# Mutating a nanobody against the flagellar protein FliT

The starting design is a 126-residue nanobody that sits against a largely helical surface of the flagellar protein FliT from Cyanophyceae, mainly through its CDR2 and CDR3 loops. Nothing here is measured: every structure is computed, and every effect comes from comparing predicted interfaces.

Target sequence: MAKLTDETLTLIFQLLRQLAEGIEDASATEWLLFERYGETERTITELDELQSARERQRISYSRLNSILLTVLEAQPVASNAMLDLLAQAIEQASANLAGSNASIREIKEVWNLSS

Starting nanobody sequence: QVQLQESGGGLVAAGGSLRLSCAASGNTSSISIMGWYRQAPGKERELVASILRSGFALYADSVKGRFTISRDNAKNTVYLAMASLKPEDTAVYYCAAASSSSYVSVFLSEDAFDYWGQGTQVTVSS

A model of the two together, with the target as the first chain:
Amino acid sequence: MAKLTDETLTLIFQLLRQLAEGIEDASATEWLLFERYGETERTITELDELQSARERQRISYSRLNSILLTVLEAQPVASNAMLDLLAQAIEQASANLAGSNASIREIKEVWNLSS
Amino acid sequence: QVQLQESGGGLVAAGGSLRLSCAASGNTSSISIMGWYRQAPGKERELVASILRSGFALYADSVKGRFTISRDNAKNTVYLAMASLKPEDTAVYYCAAASSSSYVSVFLSEDAFDYWGQGTQVTVSS
């Protein structure tokens, strides 16, 4: 049947949770950077990167969640094509999560925002 | 064809540490997910940890905080750092991997991993 394993469901929900945390982290970092230093020639690139990191994670969250629900609704089984879309969404979301977290962490370190 | 070779198992006292390695060889460019499973005598095989190419990792609840999975994509090697080992961690540990083309089958069954190692014994003495 089209029943996803507990491991797969756990992986997807942990990925969704971390994307949500990353969206919040990007938003909080953007606010703090702007609050402390404003929008200047020195900060504009970092502010733009934080906005981009938030948007990449938001898109990944929405796509992964939508495909997951479609897979869960499929009867009697999810098609191989739908499972391929799920696999692609997982890989894209995990790559975007890793890249966004790295960008946010680097900005926090350069500007001493992590404490 | 992909071959998986585990190493690093052995006997260790409770509270100790071990580091398992699993090197993949052959046509490895297509591997998308790798992981560690374990099977204790009289028990079903269970997931310990898995890791995507991106580095995103999933852990069993029983090992969270004590075990760390990591992956070197250039070497096609996955590692399992095991700390604070307990007698209940005693098991044969198996490396598993799935290619991109068979990855979706893993969503429906743990037995759908394309490649399995022969296992390495970890024994934790009390």

Residues are numbered sequentially along each chain, with no antibody numbering scheme. In CDR2, the nanobody's F56 lies against the target's L11, Q14, L15, Q18, S94 and L97. Nearby, its S54 hydrogen-bonds to the target's S94, and its L58 rests on the target's E7, T10 and L11.

In CDR3, Y103 meets the target's A87 and E91, V104 meets L83 and D84, and L108 reaches A2, L4 and L83. The nanobody's F107 covers the target's T8, L86, A87 and I90 while its backbone hydrogen-bonds to T5 and T8. All mutations are in the nanobody, and each design is built on the running best and compared with it.

## F56N

Our model estimates that F56N greatly diminishes binding. The phenylalanine spans a patch made of the target's L11, L15 and L97, together with Q14, Q18 and S94. With asparagine, the nanobody cannot be placed reliably, so there are no new contacts to read. A small polar amide is probably a poor cover for those leucines.

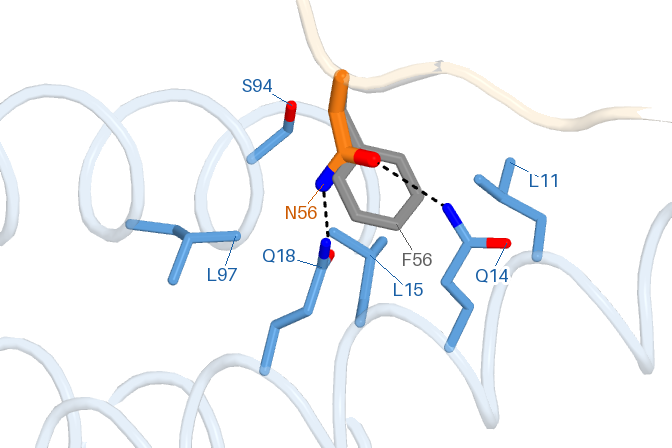
F56N is shown with the old side chain in gray, the new one in orange, and the target's L11, Q14, L15, Q18, S94 and L97 in blue. In every panel, a dashed line is a polar contact in that particular model; some don't hold up in repeat predictions, and the text doesn't count them.

## Y103F and V106H

All told, the Y103F and V106H variant is predicted to bind the target more strongly, and it becomes the running best. Without the tyrosine hydroxyl, the ring at 103 keeps the target's A87 and E91 and adds I90. At 106, valine only grazes the target's T5 and T8, and histidine grazes these and E7.

A less polar ring may suit A87 and I90, while histidine offers a possible partner for the acidic E7. The mutations arrive together, so neither can take the credit alone.

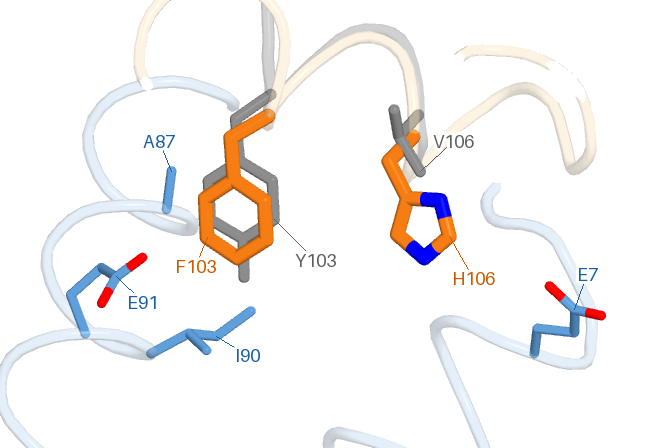
Y103F and V106H are shown with the target's E7, A87, I90 and E91.

## F56R

Against the running best, the computed outcome of F56R is strongly negative for binding. The ring's contacts with the target's Q14, L15, Q18 and L97 give way to an uncertain placement. Arginine is large, but it is also flexible and charged, and this patch has no acidic residue to greet it. Size alone seems unable to replace phenylalanine.

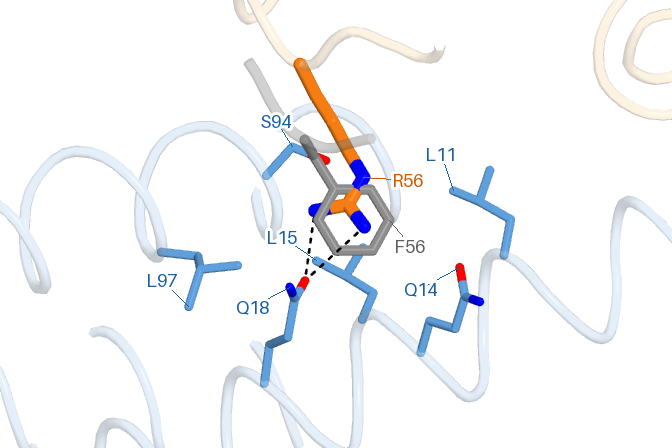
F56R is shown with the target's L11, Q14, L15, Q18, S94 and L97.

## L58G and F103L

The model estimates that L58G with F103L sharply reduces binding. Beforehand, L58 touches the target's T10 and L11, and F103 touches A87, I90 and E91. Afterward, no dependable arrangement of the complex emerges. Glycine removes a side chain from CDR2 while leucine shrinks one in CDR3, so both loops may lose support, although we cannot apportion the loss.

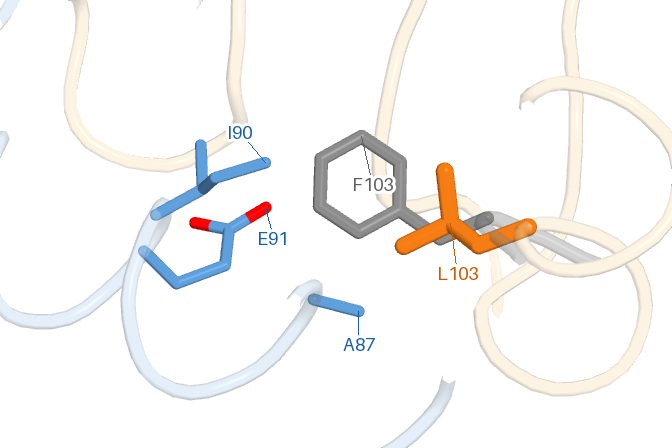
F103L is shown with the target's A87, I90 and E91.

## F107L

Overall, the F107L variant is expected to bind more tightly, and it joins Y103F and V106H in the running best. Leucine keeps the backbone hydrogen bonds to the target's T8 and to the backbone of T5, and still rests against T8, L86 and A87. It gives up I90 and a further hydrogen bond to T5.

These changes do not explain the gain. Leucine may simply fit the space more comfortably, a reminder that touching more of the target need not mean a better interface.

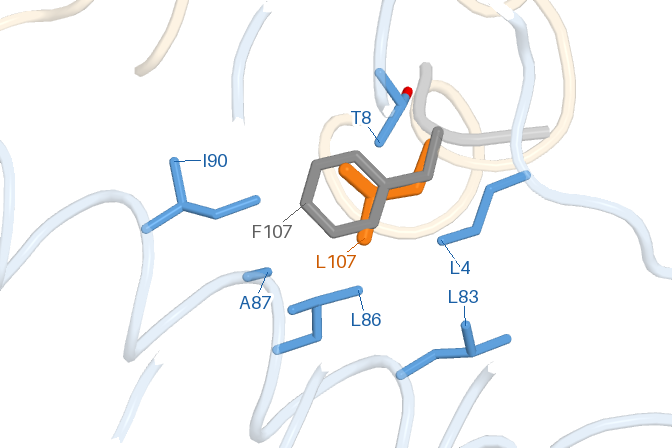
F107L is shown with the target's L4, T8, L83, L86, A87 and I90.

## L58F

Computed against the running best, L58F comes out negative for binding. Phenylalanine keeps leucine's contacts with the target's E7, T10 and L11 and adds Q14, while the nanobody's S54 picks up the target's A95. The contacts offer no clear reason for the decline. Perhaps a rigid ring fits this partly polar site less well than leucine does.

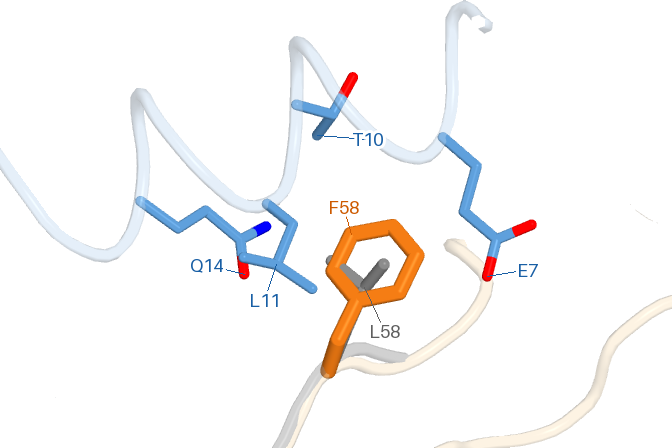
L58F is shown with the target's E7, T10, L11 and Q14.

## L107W

Our model predicts that L107W weakens binding considerably. Tryptophan leaves the target's L86 and A87 for L4 and L83, while still touching T8. Its backbone retains a hydrogen bond to T5, but those to T8 and to the backbone of T5 disappear.

The nanobody's L108 also loses the target's L4 and L83, and its H106 loses the hydrogen bond it has to E7 in the running best. The bulky indole appears to take its neighbor's place and unsettle the loop.

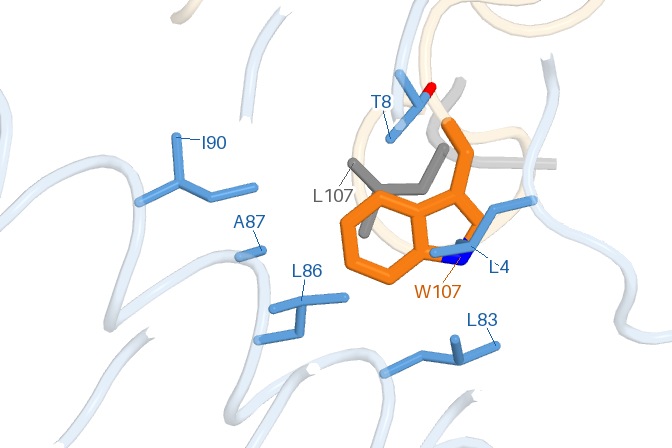
L107W is shown with the target's L4, T8, L83, L86, A87 and I90.

## L52Y

On the whole, the L52Y variant is predicted to bind far more weakly. In CDR2, L52 only brushes the target's I90 and S94, and with tyrosine there the model finds no convincing way to seat the nanobody. Light contact does not guarantee spare room: the ring may crowd the target or disturb the loop.

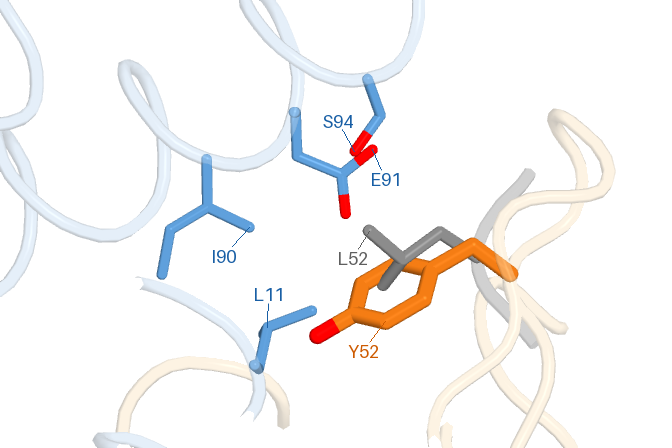
L52Y is shown with the target's L11, I90, E91 and S94.

## L52I

The computed effect of L52I, relative to the running best, is strongly negative for binding. Isoleucine meets the target's E91 where leucine skims I90 and S94, and the nanobody's R53 and S54 form new hydrogen bonds to E91. Meanwhile, its S32 in CDR1 loses a hydrogen bond to E91, F56 loses the target's S94, and F103 loses I90.

Branching closer to the backbone seems enough to shift CDR2. Taken with L52Y, this suggests that leucine's particular shape helps position the residues around it.

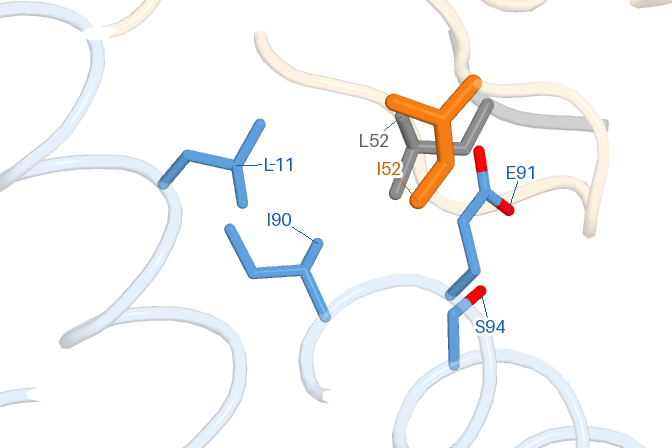
L52I is shown with the target's L11, I90, E91 and S94.

## L107F and L108M

The model estimates that L107F with L108M diminishes binding. The restored phenylalanine adds the target's L83 and I90 to leucine's contacts, but its backbone trades the hydrogen bond with T8 for another with T5. Methionine keeps the target's L4 and L83 and extends to A2 and K3.

The decline agrees with the earlier preference for leucine at 107. Methionine is never tested alone, so its own effect remains unknown.

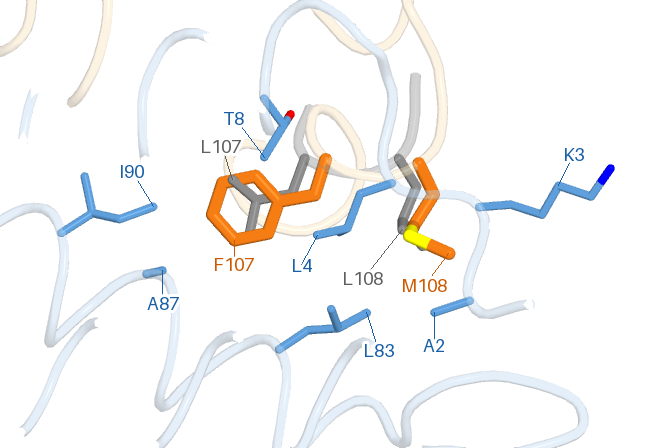
L107F and L108M are shown with the target's A2, K3, L4, T8, L83, A87 and I90.

## F56L

All told, the F56L variant is expected to bind much more weakly. Leucine touches the target's L11, L15 and S94 but loses the ring's contacts with Q14, Q18 and L97. A new hydrogen bond from the backbone of the nanobody's A57 to the target's Q14 does not compensate. With polar, charged and aliphatic replacements all faring badly, this site appears to need a broad, flat, nonpolar face.

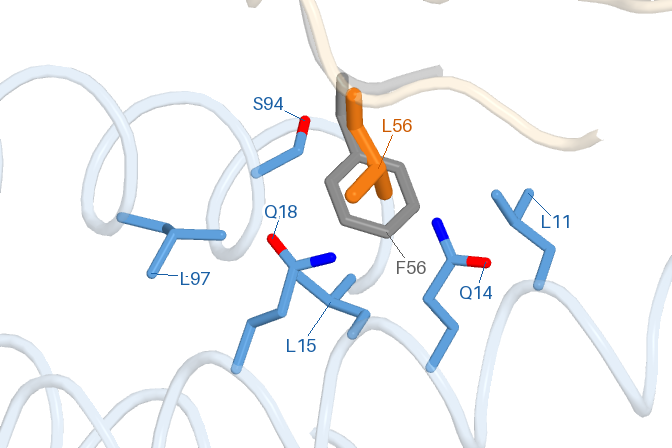
F56L is shown with the target's L11, Q14, L15, Q18, S94 and L97.

## S50R and F103Y

Set against the running best, S50R with F103Y is computed to be heavily negative for binding. Serine at 50 scarcely reaches the target's E7, whereas arginine forms a salt bridge with it. Tyrosine at 103 hydrogen-bonds to the target's E91 and keeps A87 but loses I90, and the nanobody's L107 gains the target's L83.

However, the nanobody's H106 and S32 lose their hydrogen bonds to E7 and E91, respectively. The new polar contacts may merely displace existing ones, and either mutation could be responsible for the drop.

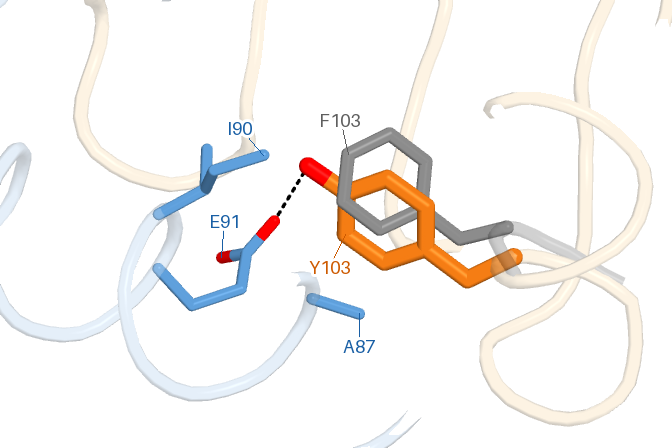
F103Y is shown with the target's A87, I90 and E91.

## A57R and L107I

Our model estimates that A57R with L107I lowers binding substantially. Arginine at 57, like alanine, makes only glancing contact with the target's Q14. Isoleucine at 107 keeps the target's T8 and A87 and the backbone bond to T5, but loses L86 and the hydrogen bond to T8.

Elsewhere, the nanobody's S32 loses its bond to the target's E91, L58 loses E7, and L108 loses L4. Isoleucine's shape may fit the site poorly, but arginine's contribution cannot be separated out.

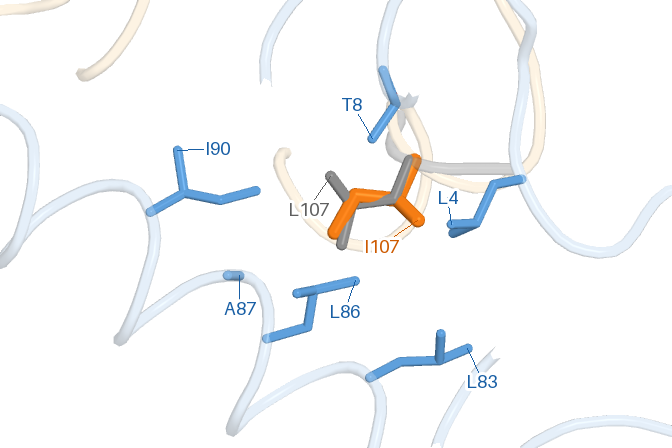
L107I is shown with the target's L4, T8, L83, L86, A87 and I90.

## L58N

In sum, the L58N variant is predicted to bind more weakly. Asparagine hydrogen-bonds to the backbone of the target's E7 and still touches L11, but gives up leucine's packing against E7 and T10. Burying an amide costs it favorable contact with water, which the new bond may not repay. Alongside L58F, this points to a preference for a medium-sized nonpolar side chain.

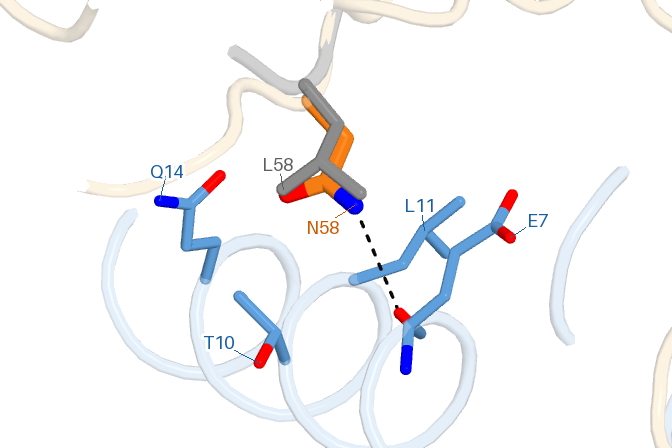
L58N is shown with the target's E7, T10, L11 and Q14.

## V104G

Computed against the running best, V104G is positive for binding and is carried forward. Valine leans on the target's L83, whereas glycine forms a backbone-to-backbone hydrogen bond with D84.

The rest of CDR3 rearranges too. The nanobody's L108 now touches the target's E7 and makes backbone hydrogen bonds to T5 and T8, taking over that role from L107, while H106 loses its bond to E7. Glycine's small size and backbone freedom probably let the loop settle in a new way.

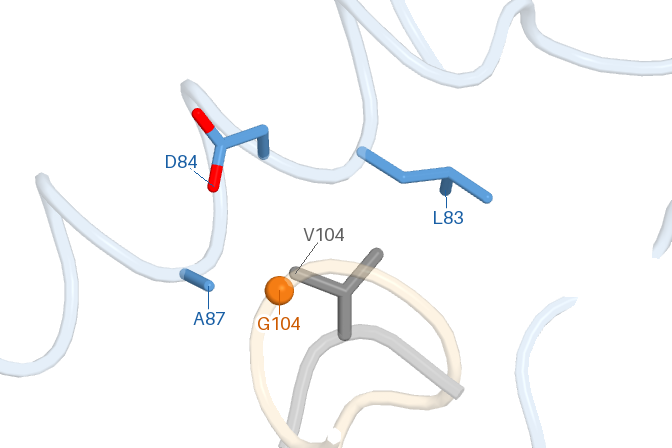
V104G is shown with the target's L83, D84 and A87.

## The overall best design

The best design carries Y103F, V104G, V106H and F107L. It is predicted to bind far better than the starting nanobody, and its interface is modelled with confidence.

Final nanobody sequence: QVQLQESGGGLVAAGGSLRLSCAASGNTSSISIMGWYRQAPGKERELVASILRSGFALYADSVKGRFTISRDNAKNTVYLAMASLKPEDTAVYYCAAASSSSFGSHLLSEDAFDYWGQGTQVTVSS

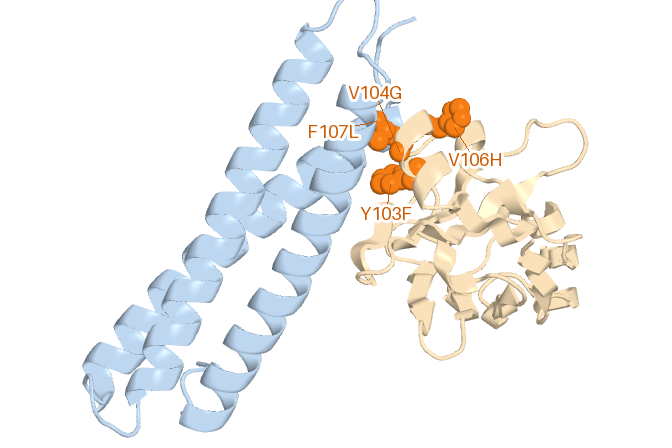
The whole final complex is shown with the target in pale blue, the nanobody in pale orange, and the side chains that differ from the start as orange spheres.

## What FliT wants from a binder

In CDR2, the predictions favor phenylalanine at 56, spread over the target's L11, Q14, L15, Q18, S94 and L97. They favor leucine at 58, against the target's E7, T10 and L11, and leucine at 52 despite its light contact. The nanobody's S32 and S54 supply hydrogen bonds to the target's E91 and S94, respectively.

In CDR3, they favor glycine at 104, whose backbone meets the target's D84, and leucine at 107, against T8, L86 and A87. The nanobody's L108 bonds through its backbone to the target's T5 and T8 and lies against E7, T8 and L11. Phenylalanine at 103 covers the target's A87, I90 and E91, although its benefit is never separated from that of H106.

The predictions argue against smaller or charged residues at 56, rings at 52, 58 and 107, isoleucine at 52, and asparagine at 58. They also caution against chasing an extra hydrogen bond or salt bridge at the expense of existing contacts. Above all, they favor nonpolar side chains of well-matched shape, on loops whose backbone can reach the target.